# Tuning a nanobody against the penicillinase repressor

The surface this nanobody covered on the bacterial penicillinase repressor combined the face of a helix with neighbouring loops and short strands, offering a mixture of charged, polar and nonpolar side chains. All structures and outcomes here were computed, and none was checked by experiment.

Target sequence: MVCGKLEIDILNSFWNLIEENEDRDISIQDIVDDLSANGIDRAYTTIKTVMDRLTVKSILVRYKVGKKFFYKATMNRREMALDAVQSVAEQFFNGSHIEMMKFIEHECQHLLV

Starting nanobody: EVKLVESGGGLVQPGGSLRLSCAASGFTVSNRVTGWYRQTPGKQRDLVADIFRGGITVYGDSVKGRFTISRDNTKNTVYLQMNSLKPEDTAVYYCAARFVFSAASEYWGQGTQVTVSS

Modelled complex:
């Protein structure tokens, strides 16, 4: 399951906001405001739709405080990166992270120049 | 070889409790999203509960407050504690392990029957 560009932007917004205050409740409007402050202007309804899709994917969890809905990420940035790396290793390298590292080293050297 | 083995299913009266176990081999259970799904005949598998790498848990709406998923990393096992069981909880319960980014390496157990009946 691959995340699109706006989905990644929303996740980065979550992780950045949590770094400011680990215990905050994060609403759709908080994401809209943070994305806008970073030059990504999208309608509230567009962000809501994508966040609900991320909830279906189990990347976000929706919860209530009083009568308001909030969201949190099910994995922090490091955990999500590990999930992605392990899934690539499983899919293309028979679960071998060593072979994946060798592939990156051999096939990506020309990109470093 | 990846293998998931469920146990703990059975027949129970309404209001009763059961504890399901999912013993994993061939991978470390905390390195994947591991959880429980259930299926009744003619329907698709529904999420019951997932537990994530960092310990965050997610539940299906119909089981929130009644079911608890947990993980014992030393036994490489995931558990589902089911309380206040209802007839509508009757289903085959499957243990599953997956990555969020890919369904290609998704693994399933063979399932264990839970029947809630008078």
């Amino acid at each position: 399951m691959v995340c699109g560009k706006l989905e990644i932007d929303i996740l980065n917004s979550f992780w950045n906001l949590i770094e400011e205050n680990e215990d905050r409740d994060i609403s759709i409007q908080d994401i809209v405001d943070d994305l806008s402050a970073n030059g990504i202007d999208r309608a509230y309804t567009t962000i809501k739709t994508v966040m609900d899709r991320l909830t279906v994917k189990s990347i976000l969890v929706r919860y209530k405080v009083g009568k308001k809905f909030f969201y949190k990420a099910t994995m922090n940035r490091r955990e999500m990166a590990l999930d992605a790396v392990q899934s690539v290793a499983e899919q293309f390298f028979n679960g071998s992270h060593i072979e994946m590292m060798k592939f990156i080293e051999h096939e990506c050297q020309h990109l470093l120049v | 070889e990846v293998k998931l083995v469920e146990s703990g299913g059975g027949l129970v009266q309404p209001g009763g409790s059961l504890r399901l176990s999912c013993a994993a081999s061939g991978f470390t259970v905390s390195n994947r999203v591991t959880g429980w799904y259930r299926q009744t005949p003619g329907k698709q598998r529904d999420l019951v509960a997932d537990i994530f790498r960092g310990g965050i848990t997610v539940y299906g709406d119909s089981v929130k407050g009644r079911f608890t998923i947990s993980r014992d990393n030393t036994k490489n096992t995931v558990y589902l504690q089911m309380n206040s069981l209802k007839p509508e909880d009757t289903a085959v319960y499957y243990c599953a392990a997956r990555f969020v980014f890919s369904a290609a390496s998704e693994y399933w157990g063979q399932g264990t029957q839970v029947t809630v009946s008078s």

Numbering runs sequentially along each chain, without an antibody scheme. Every swap was made in the binder and compared with the parent sequence, meaning the best design at that point.

## 1. Ile56Phe

Ile56Phe likely made a better binder than the parent sequence. In CDR2, the isoleucine had rested against target Thr74, whereas phenylalanine also reached target Val61 and Lys72. The broader ring presumably covered more nonpolar surface, which even lysine offers along its carbon chain. The swap was carried forward.

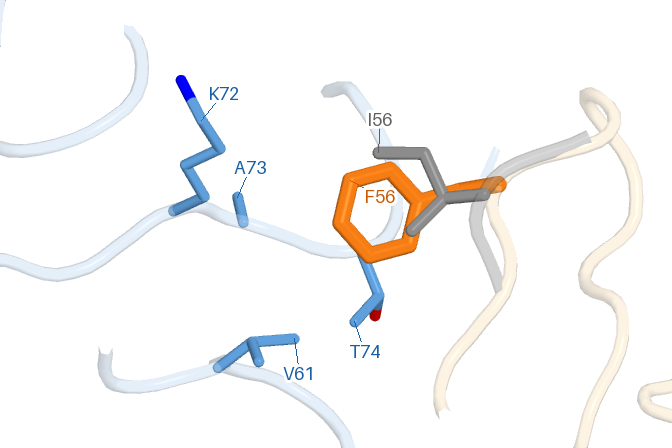
Ile56Phe, with the old side chain in gray, the new one in orange, and target Val61, Lys72, Ala73 and Thr74 in blue. Here and below, any dashes link polar atoms that lie close in one sampled model; the text goes by what most predictions agree on, which may be fewer bonds.

## 2. Asn31Pro

With Asn31Pro, predicted affinity was lowered. This CDR1 position nearly lost touch with target Gln86, and binder Phe56 left target Val61 and Lys72, although contacts formed elsewhere. Proline's restricted backbone may have shifted how the loops sat. The swap was dropped.

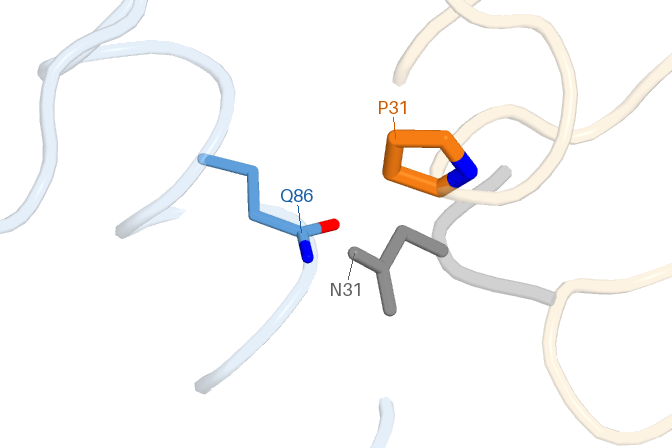
Asn31Pro beside target Gln86.

## 3. Phe99Tyr and Ser102Met

Introducing Phe99Tyr and Ser102Met into CDR3 left predicted affinity about the same. Tyrosine preserved the ring's contacts with target Asp83, Gln86, Ser87 and Glu90. Methionine traded a hydrogen bond to target Gln91 for packing against target Ser87 and Val88, possibly an even exchange. Neither was kept.

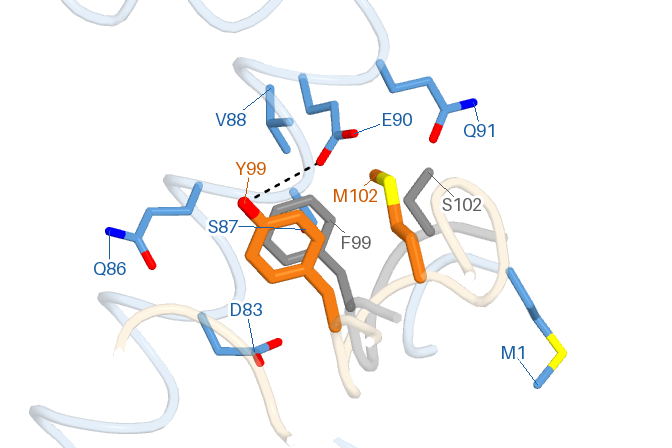
Phe99Tyr and Ser102Met with target Asp83, Gln86, Ser87, Val88, Glu90 and Gln91.

## 4. Asn31Thr

Asn31Thr was probably indistinguishable from the parent sequence in modelled binding. Threonine, also small and polar, lay against target Gln86 as asparagine had. A new hydrogen bond from binder Tyr107 to target Glu90 brought no evident benefit, and the parent stayed.

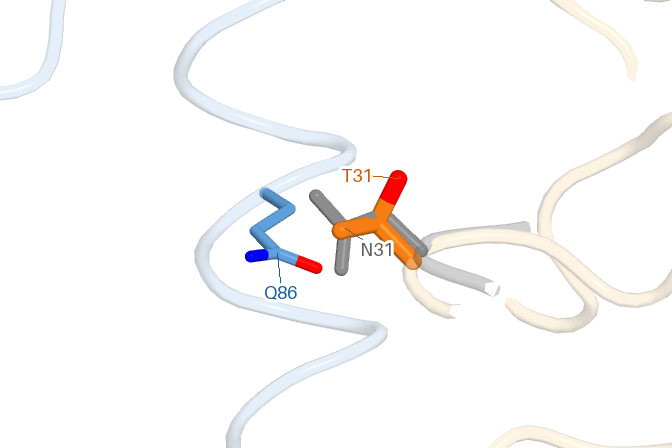
Asn31Thr beside target Gln86.

## 5. Arg32Asn and Gly54His

Together, Arg32Asn and Gly54His were a large setback for predicted binding and were discarded. Binder Arg32 had formed a salt bridge with target Glu90, while Gly54 in CDR2 had grazed target Glu79. The variant could not be placed reliably, so lost charge pairing and crowding at the former glycine remained only possible explanations.

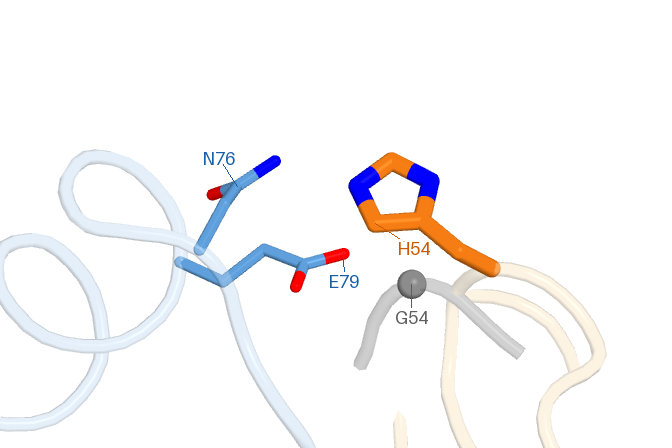
Gly54His with target Asn76 and Glu79.

## 6. Phe56Val, Val100Phe and Phe101Asp

With Phe56Val, Val100Phe and Phe101Asp, modelled binding got far worse. Binder Val100 had nestled against target Ile59 and Met75, and binder Phe101 against target Cys3, Met80 and Ala84. Both backbones had hydrogen-bonded to target Asp83.

No trustworthy pose emerged. The swaps removed the helpful ring at 56, enlarged a snug residue and put an acid near target Asp83, any of which could have hurt. All were dropped.

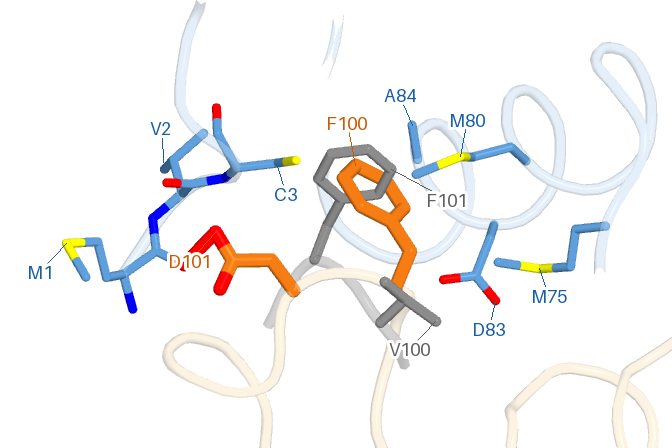
Val100Phe and Phe101Asp with target Cys3, Met75, Met80, Asp83 and Ala84.

## 7. Phe56Arg

Phe56Arg likely made a poorer binder than the parent sequence. Arginine gained a salt bridge to target Glu79 and a hydrogen bond to the target Thr74 backbone, but abandoned target Val61 and Lys72. Binder Arg53 also lost its contacts with target Glu79 and Gln86. Polar interactions compete with water, and these apparently did not repay the losses. Phenylalanine stayed.

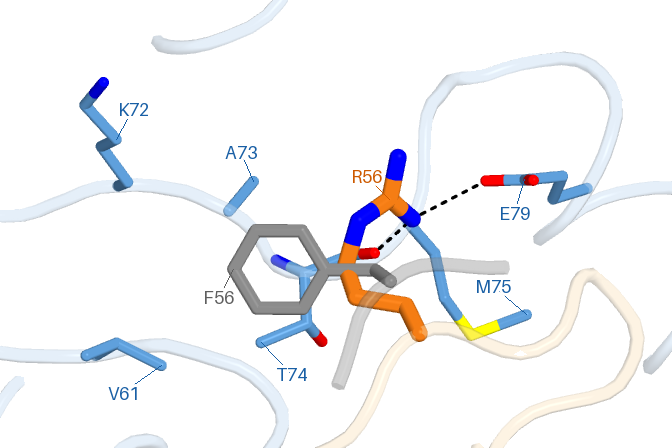
Phe56Arg with target Val61, Lys72, Thr74 and Glu79.

## 8. Phe52Thr and Val58Ile

With Phe52Thr and Val58Ile in CDR2, predicted affinity was raised. The old ring had touched target Ser58, Thr74 and Met75, and threonine kept only Met75. Meanwhile, isoleucine settled against target Ser58, Val61 and Thr74, where valine had made only glancing contact.

Binder Val33 also reached target Met75, and binder Asp50 and Arg98 hydrogen-bonded to target Ser58 and the target Lys57 backbone, respectively. Redistributing bulk may have let the surfaces sit closer, though neither swap was tested alone. Both were carried forward.

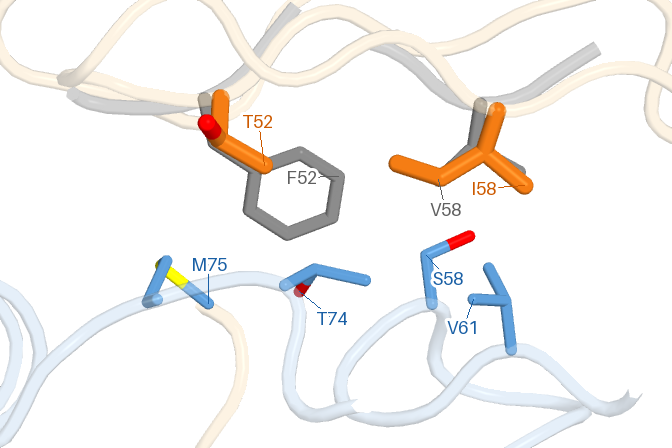
Phe52Thr and Val58Ile with target Ser58, Val61, Thr74 and Met75.

## 9. Asn31Leu and Ala103Ser

Introducing Asn31Leu and Ala103Ser kept predicted affinity roughly level. Leucine preserved the contact with target Gln86. In CDR3, alanine had only brushed target Met1 and serine found no lasting partner, so little changed at the interface. The parent sequence stood.

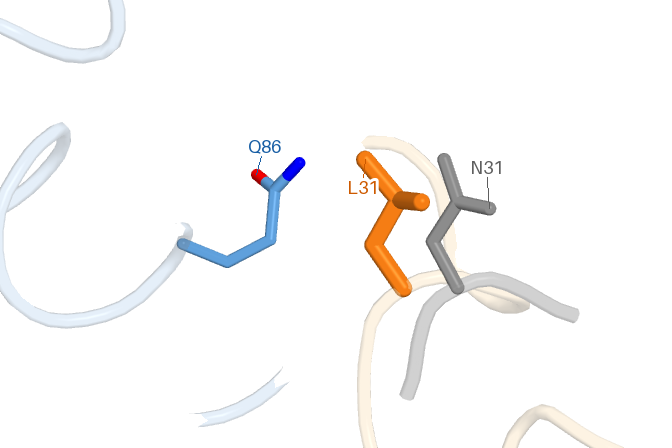
Asn31Leu beside target Gln86.

## 10. Phe101Asn, Ser102Gln and Ala103Trp

Phe101Asn, Ser102Gln and Ala103Trp probably loosened modelled binding. Asparagine exchanged the ring's contacts with target Cys3 and Met80 for hydrogen bonding to target Asp83 and contact with target Ala84. Glutamine gave up serine's hydrogen bonds to target Ser87 and Gln91 and lay against the target's N-terminus.

Tryptophan reached target Val2, Ser87, Gln91 and Phe92, but the added contacts seemingly could not replace the original CDR3 fit. None was kept.

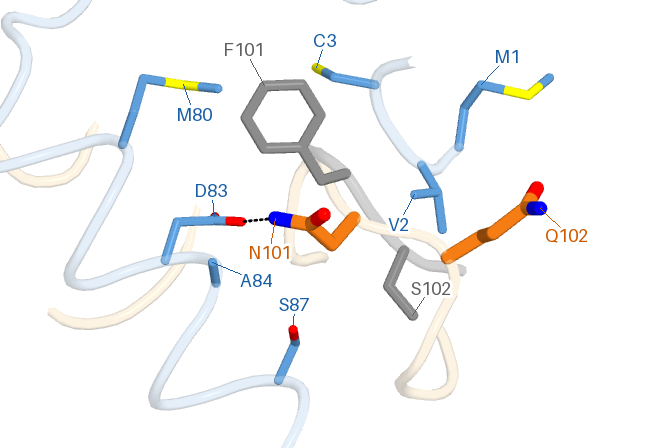
Phe101Asn and Ser102Gln with target Met1, Val2, Cys3, Met80, Asp83, Ala84 and Ser87.

## 11. Thr28Ile, Asn31Leu and Ala103Ser

Thr28Ile, Asn31Leu and Ala103Ser were a neutral change for predicted binding. This repeated trial 9 with an extra CDR1 swap at position 28, where neither side chain consistently met the target. The parent sequence was retained.

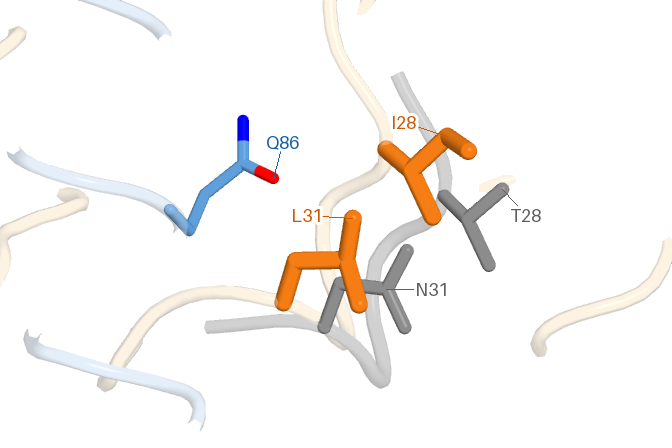
Asn31Leu and Thr28Ile with target Gln86.

## 12. Thr52Leu and Ala104Thr

With Thr52Leu and Ala104Thr, computed binding got worse. Leucine touched target Thr74 as well as Met75, but binder Val33 lost its contact with that methionine. Binder position 104 stayed against target Gln91. Extra bulk at either site may have disturbed the fit, and both swaps were dropped.

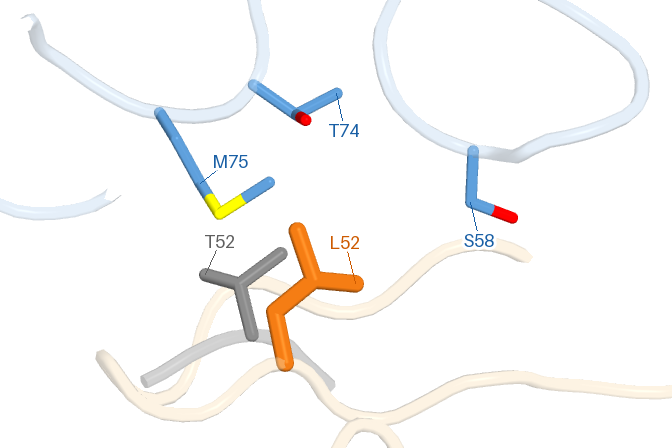
Thr52Leu with target Ser58, Thr74 and Met75.

## 13. Gly54Tyr and Val100Lys

Gly54Tyr with Val100Lys likely made a far poorer binder. The binder Gly54 backbone had hydrogen-bonded to target Glu79, and binder Val100 had sat among target Ile59, Met75 and Met80. The variant had no dependable pose to inspect, but a charge in that greasy patch or a ring in place of glycine could each have been costly. Neither was kept.

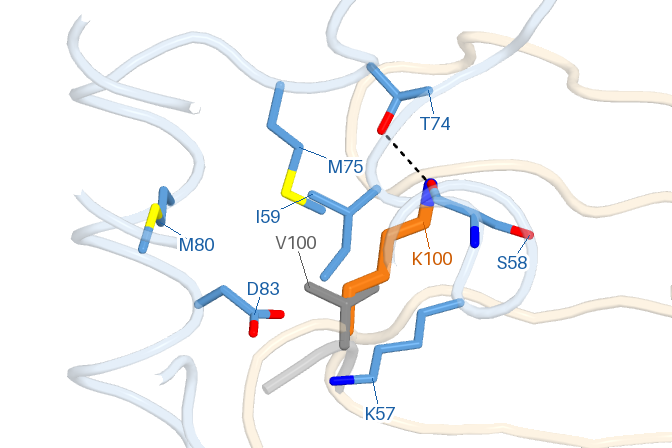
Val100Lys with target Ile59, Met75, Met80 and Asp83.

## 14. Thr52Val and Ala103Val

With Thr52Val and Ala103Val, predicted affinity was neither raised nor lowered. Binder Val52 touched target Thr74 and Met75, while binder Val103 had no stable contact. Valine closely matches threonine's shape, which may explain the tolerance. Binder Val33 again lost target Met75, so that loss alone was unlikely to explain trial 12. The parent sequence stayed.

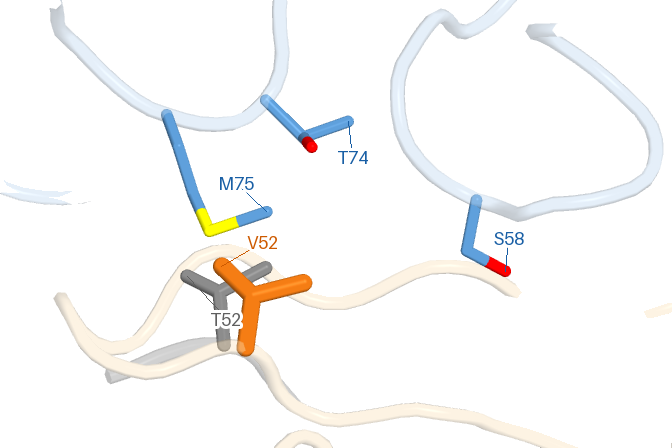
Thr52Val with target Ser58, Thr74 and Met75.

## 15. Gly54His and Arg98Ile

Introducing Gly54His and Arg98Ile sharply lowered predicted affinity, and both were discarded. In the parent, binder Gly54 had hydrogen-bonded to target Glu79, and Arg98 in CDR3 to the target Lys57 backbone. The new pose was too uncertain to interpret. Glycine permits turns that other residues strain to make, and isoleucine cannot replace arginine's side-chain hydrogen bonding, so either swap could have been responsible.

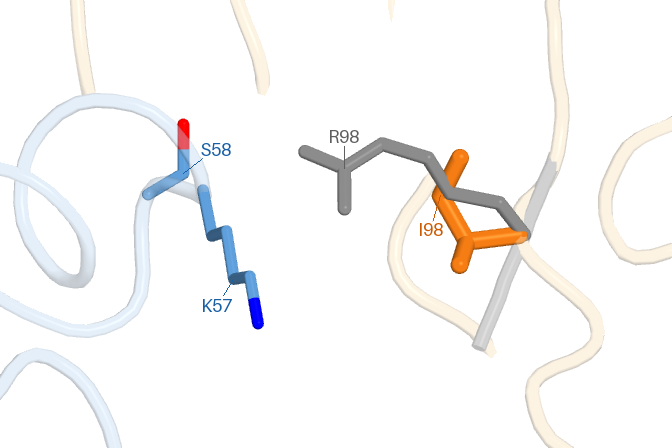
Arg98Ile, laid onto the parent's pose, with target Lys57 and Ser58.

## 16. Asn31Leu, Arg53Leu and Ala103Ser

Asn31Leu, Arg53Leu and Ala103Ser probably tightened modelled binding. Binder Leu31 made a backbone hydrogen bond to target Gln86, and binder Ser103 had no regular partner. Those two swaps had been neutral on the same parent in trial 9, which pointed to Arg53Leu, at least in their company.

Both arginine and leucine at this CDR2 position leaned on target Leu82, so its contacts alone did not explain the gain. Plausibly, leucine suited that nonpolar neighbour without bringing a charge to the interface. All three were carried forward.

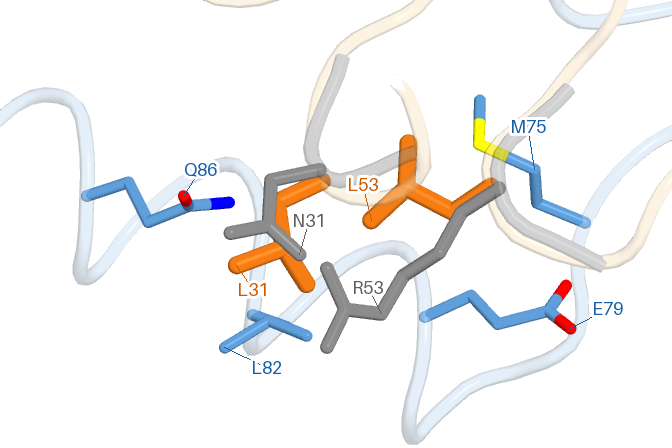
Arg53Leu and Asn31Leu with target Met75, Glu79, Leu82 and Gln86.

## 17. Thr52Gln, Ser102Tyr and Tyr107Ser

Thr52Gln, Ser102Tyr and Tyr107Ser were a setback for predicted binding. Glutamine lost threonine's hydrogen bond to the target Thr74 backbone, and binder Tyr102 touched target Val2 instead of bonding to target Gln91. Binder position 107 lost a faint contact with target Glu90.

The salt bridge from binder Arg32 to target Glu90 also disappeared, as did the bond from binder Asp50 to target Ser58, suggesting a wider disturbance. The swaps were dropped.

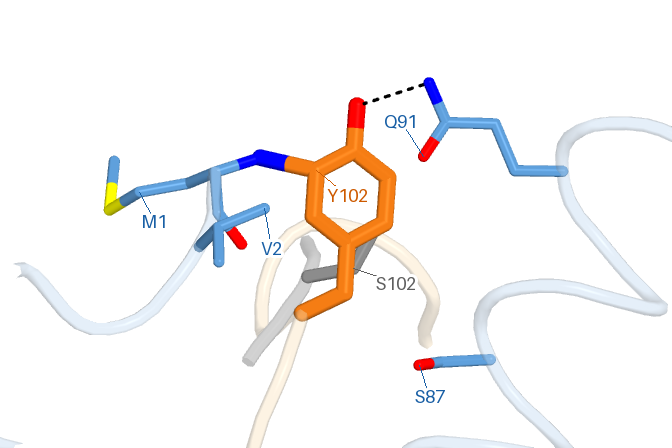
Ser102Tyr with target Met1, Val2, Ser87 and Gln91.

## 18. Phe56His, Val100Tyr and Tyr107His

With Phe56His, Val100Tyr and Tyr107His, computed binding got far worse. Binder His56 no longer reached target Val61 or Lys72, and binder Tyr100 lost target Met75. Poorer packing at these sites may have outweighed a new hydrogen bond from binder His107 to target Glu90. None was kept.

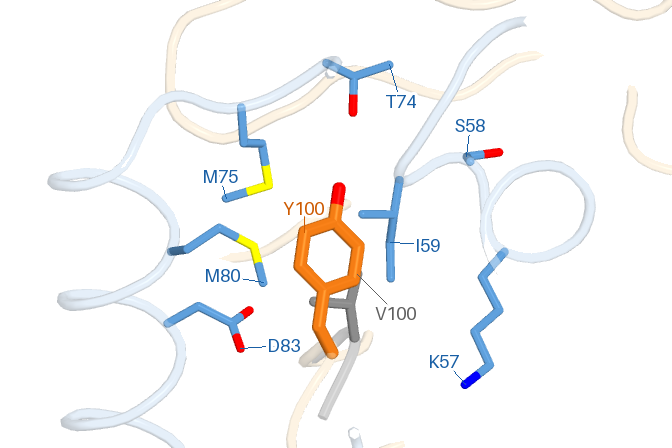
Val100Tyr with target Ile59, Met75, Met80 and Asp83.

## The resulting design

The best design came from trial 16 and carried Asn31Leu, Phe52Thr, Arg53Leu, Ile56Phe, Val58Ile and Ala103Ser. It was predicted to be far better than the start, with moderate confidence in its interface.

Final nanobody: EVKLVESGGGLVQPGGSLRLSCAASGFTVSLRVTGWYRQTPGKQRDLVADITLGGFTIYGDSVKGRFTISRDNTKNTVYLQMNSLKPEDTAVYYCAARFVFSSASEYWGQGTQVTVSS

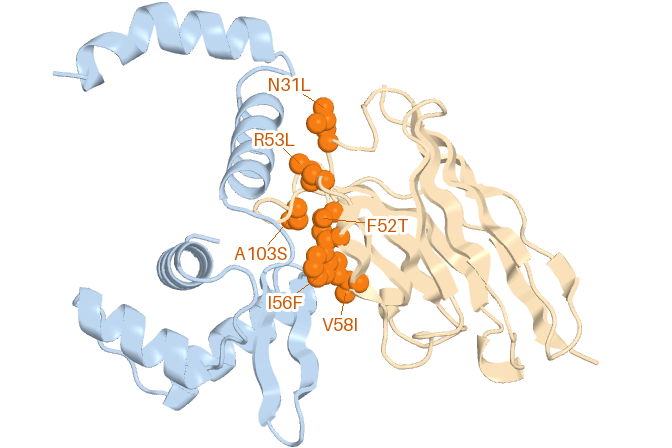
The final complex, with the target in pale blue, the binder in pale orange and the changed side chains as orange spheres.

## What this target wants from a binder

In CDR2, the predictions favored nonpolar coverage: phenylalanine at 56 across target Val61, Lys72 and Thr74, and leucine at 53 against target Leu82. They also favored a small branched residue at 52, near target Met75, paired with isoleucine at 58.

In CDR3, the favored designs kept an aromatic ring at 99 along the target helix, compact Val100 among target Ile59, Met75 and Met80, and Phe101 against target Met80. Around these lay polar links from binder Arg32, Asp50, Arg98 and Ser102 to target Glu90, Ser58, Lys57 and Gln91, respectively.

The predictions disfavored proline at binder position 31 and arginine at 56. Every variant replacing binder Gly54 or Val100 fared far worse, although always alongside other swaps, so preserving both is a cautious inference. New hydrogen bonds or salt bridges did not rescue variants that gave up the nonpolar packing of binder Phe56 or Phe101.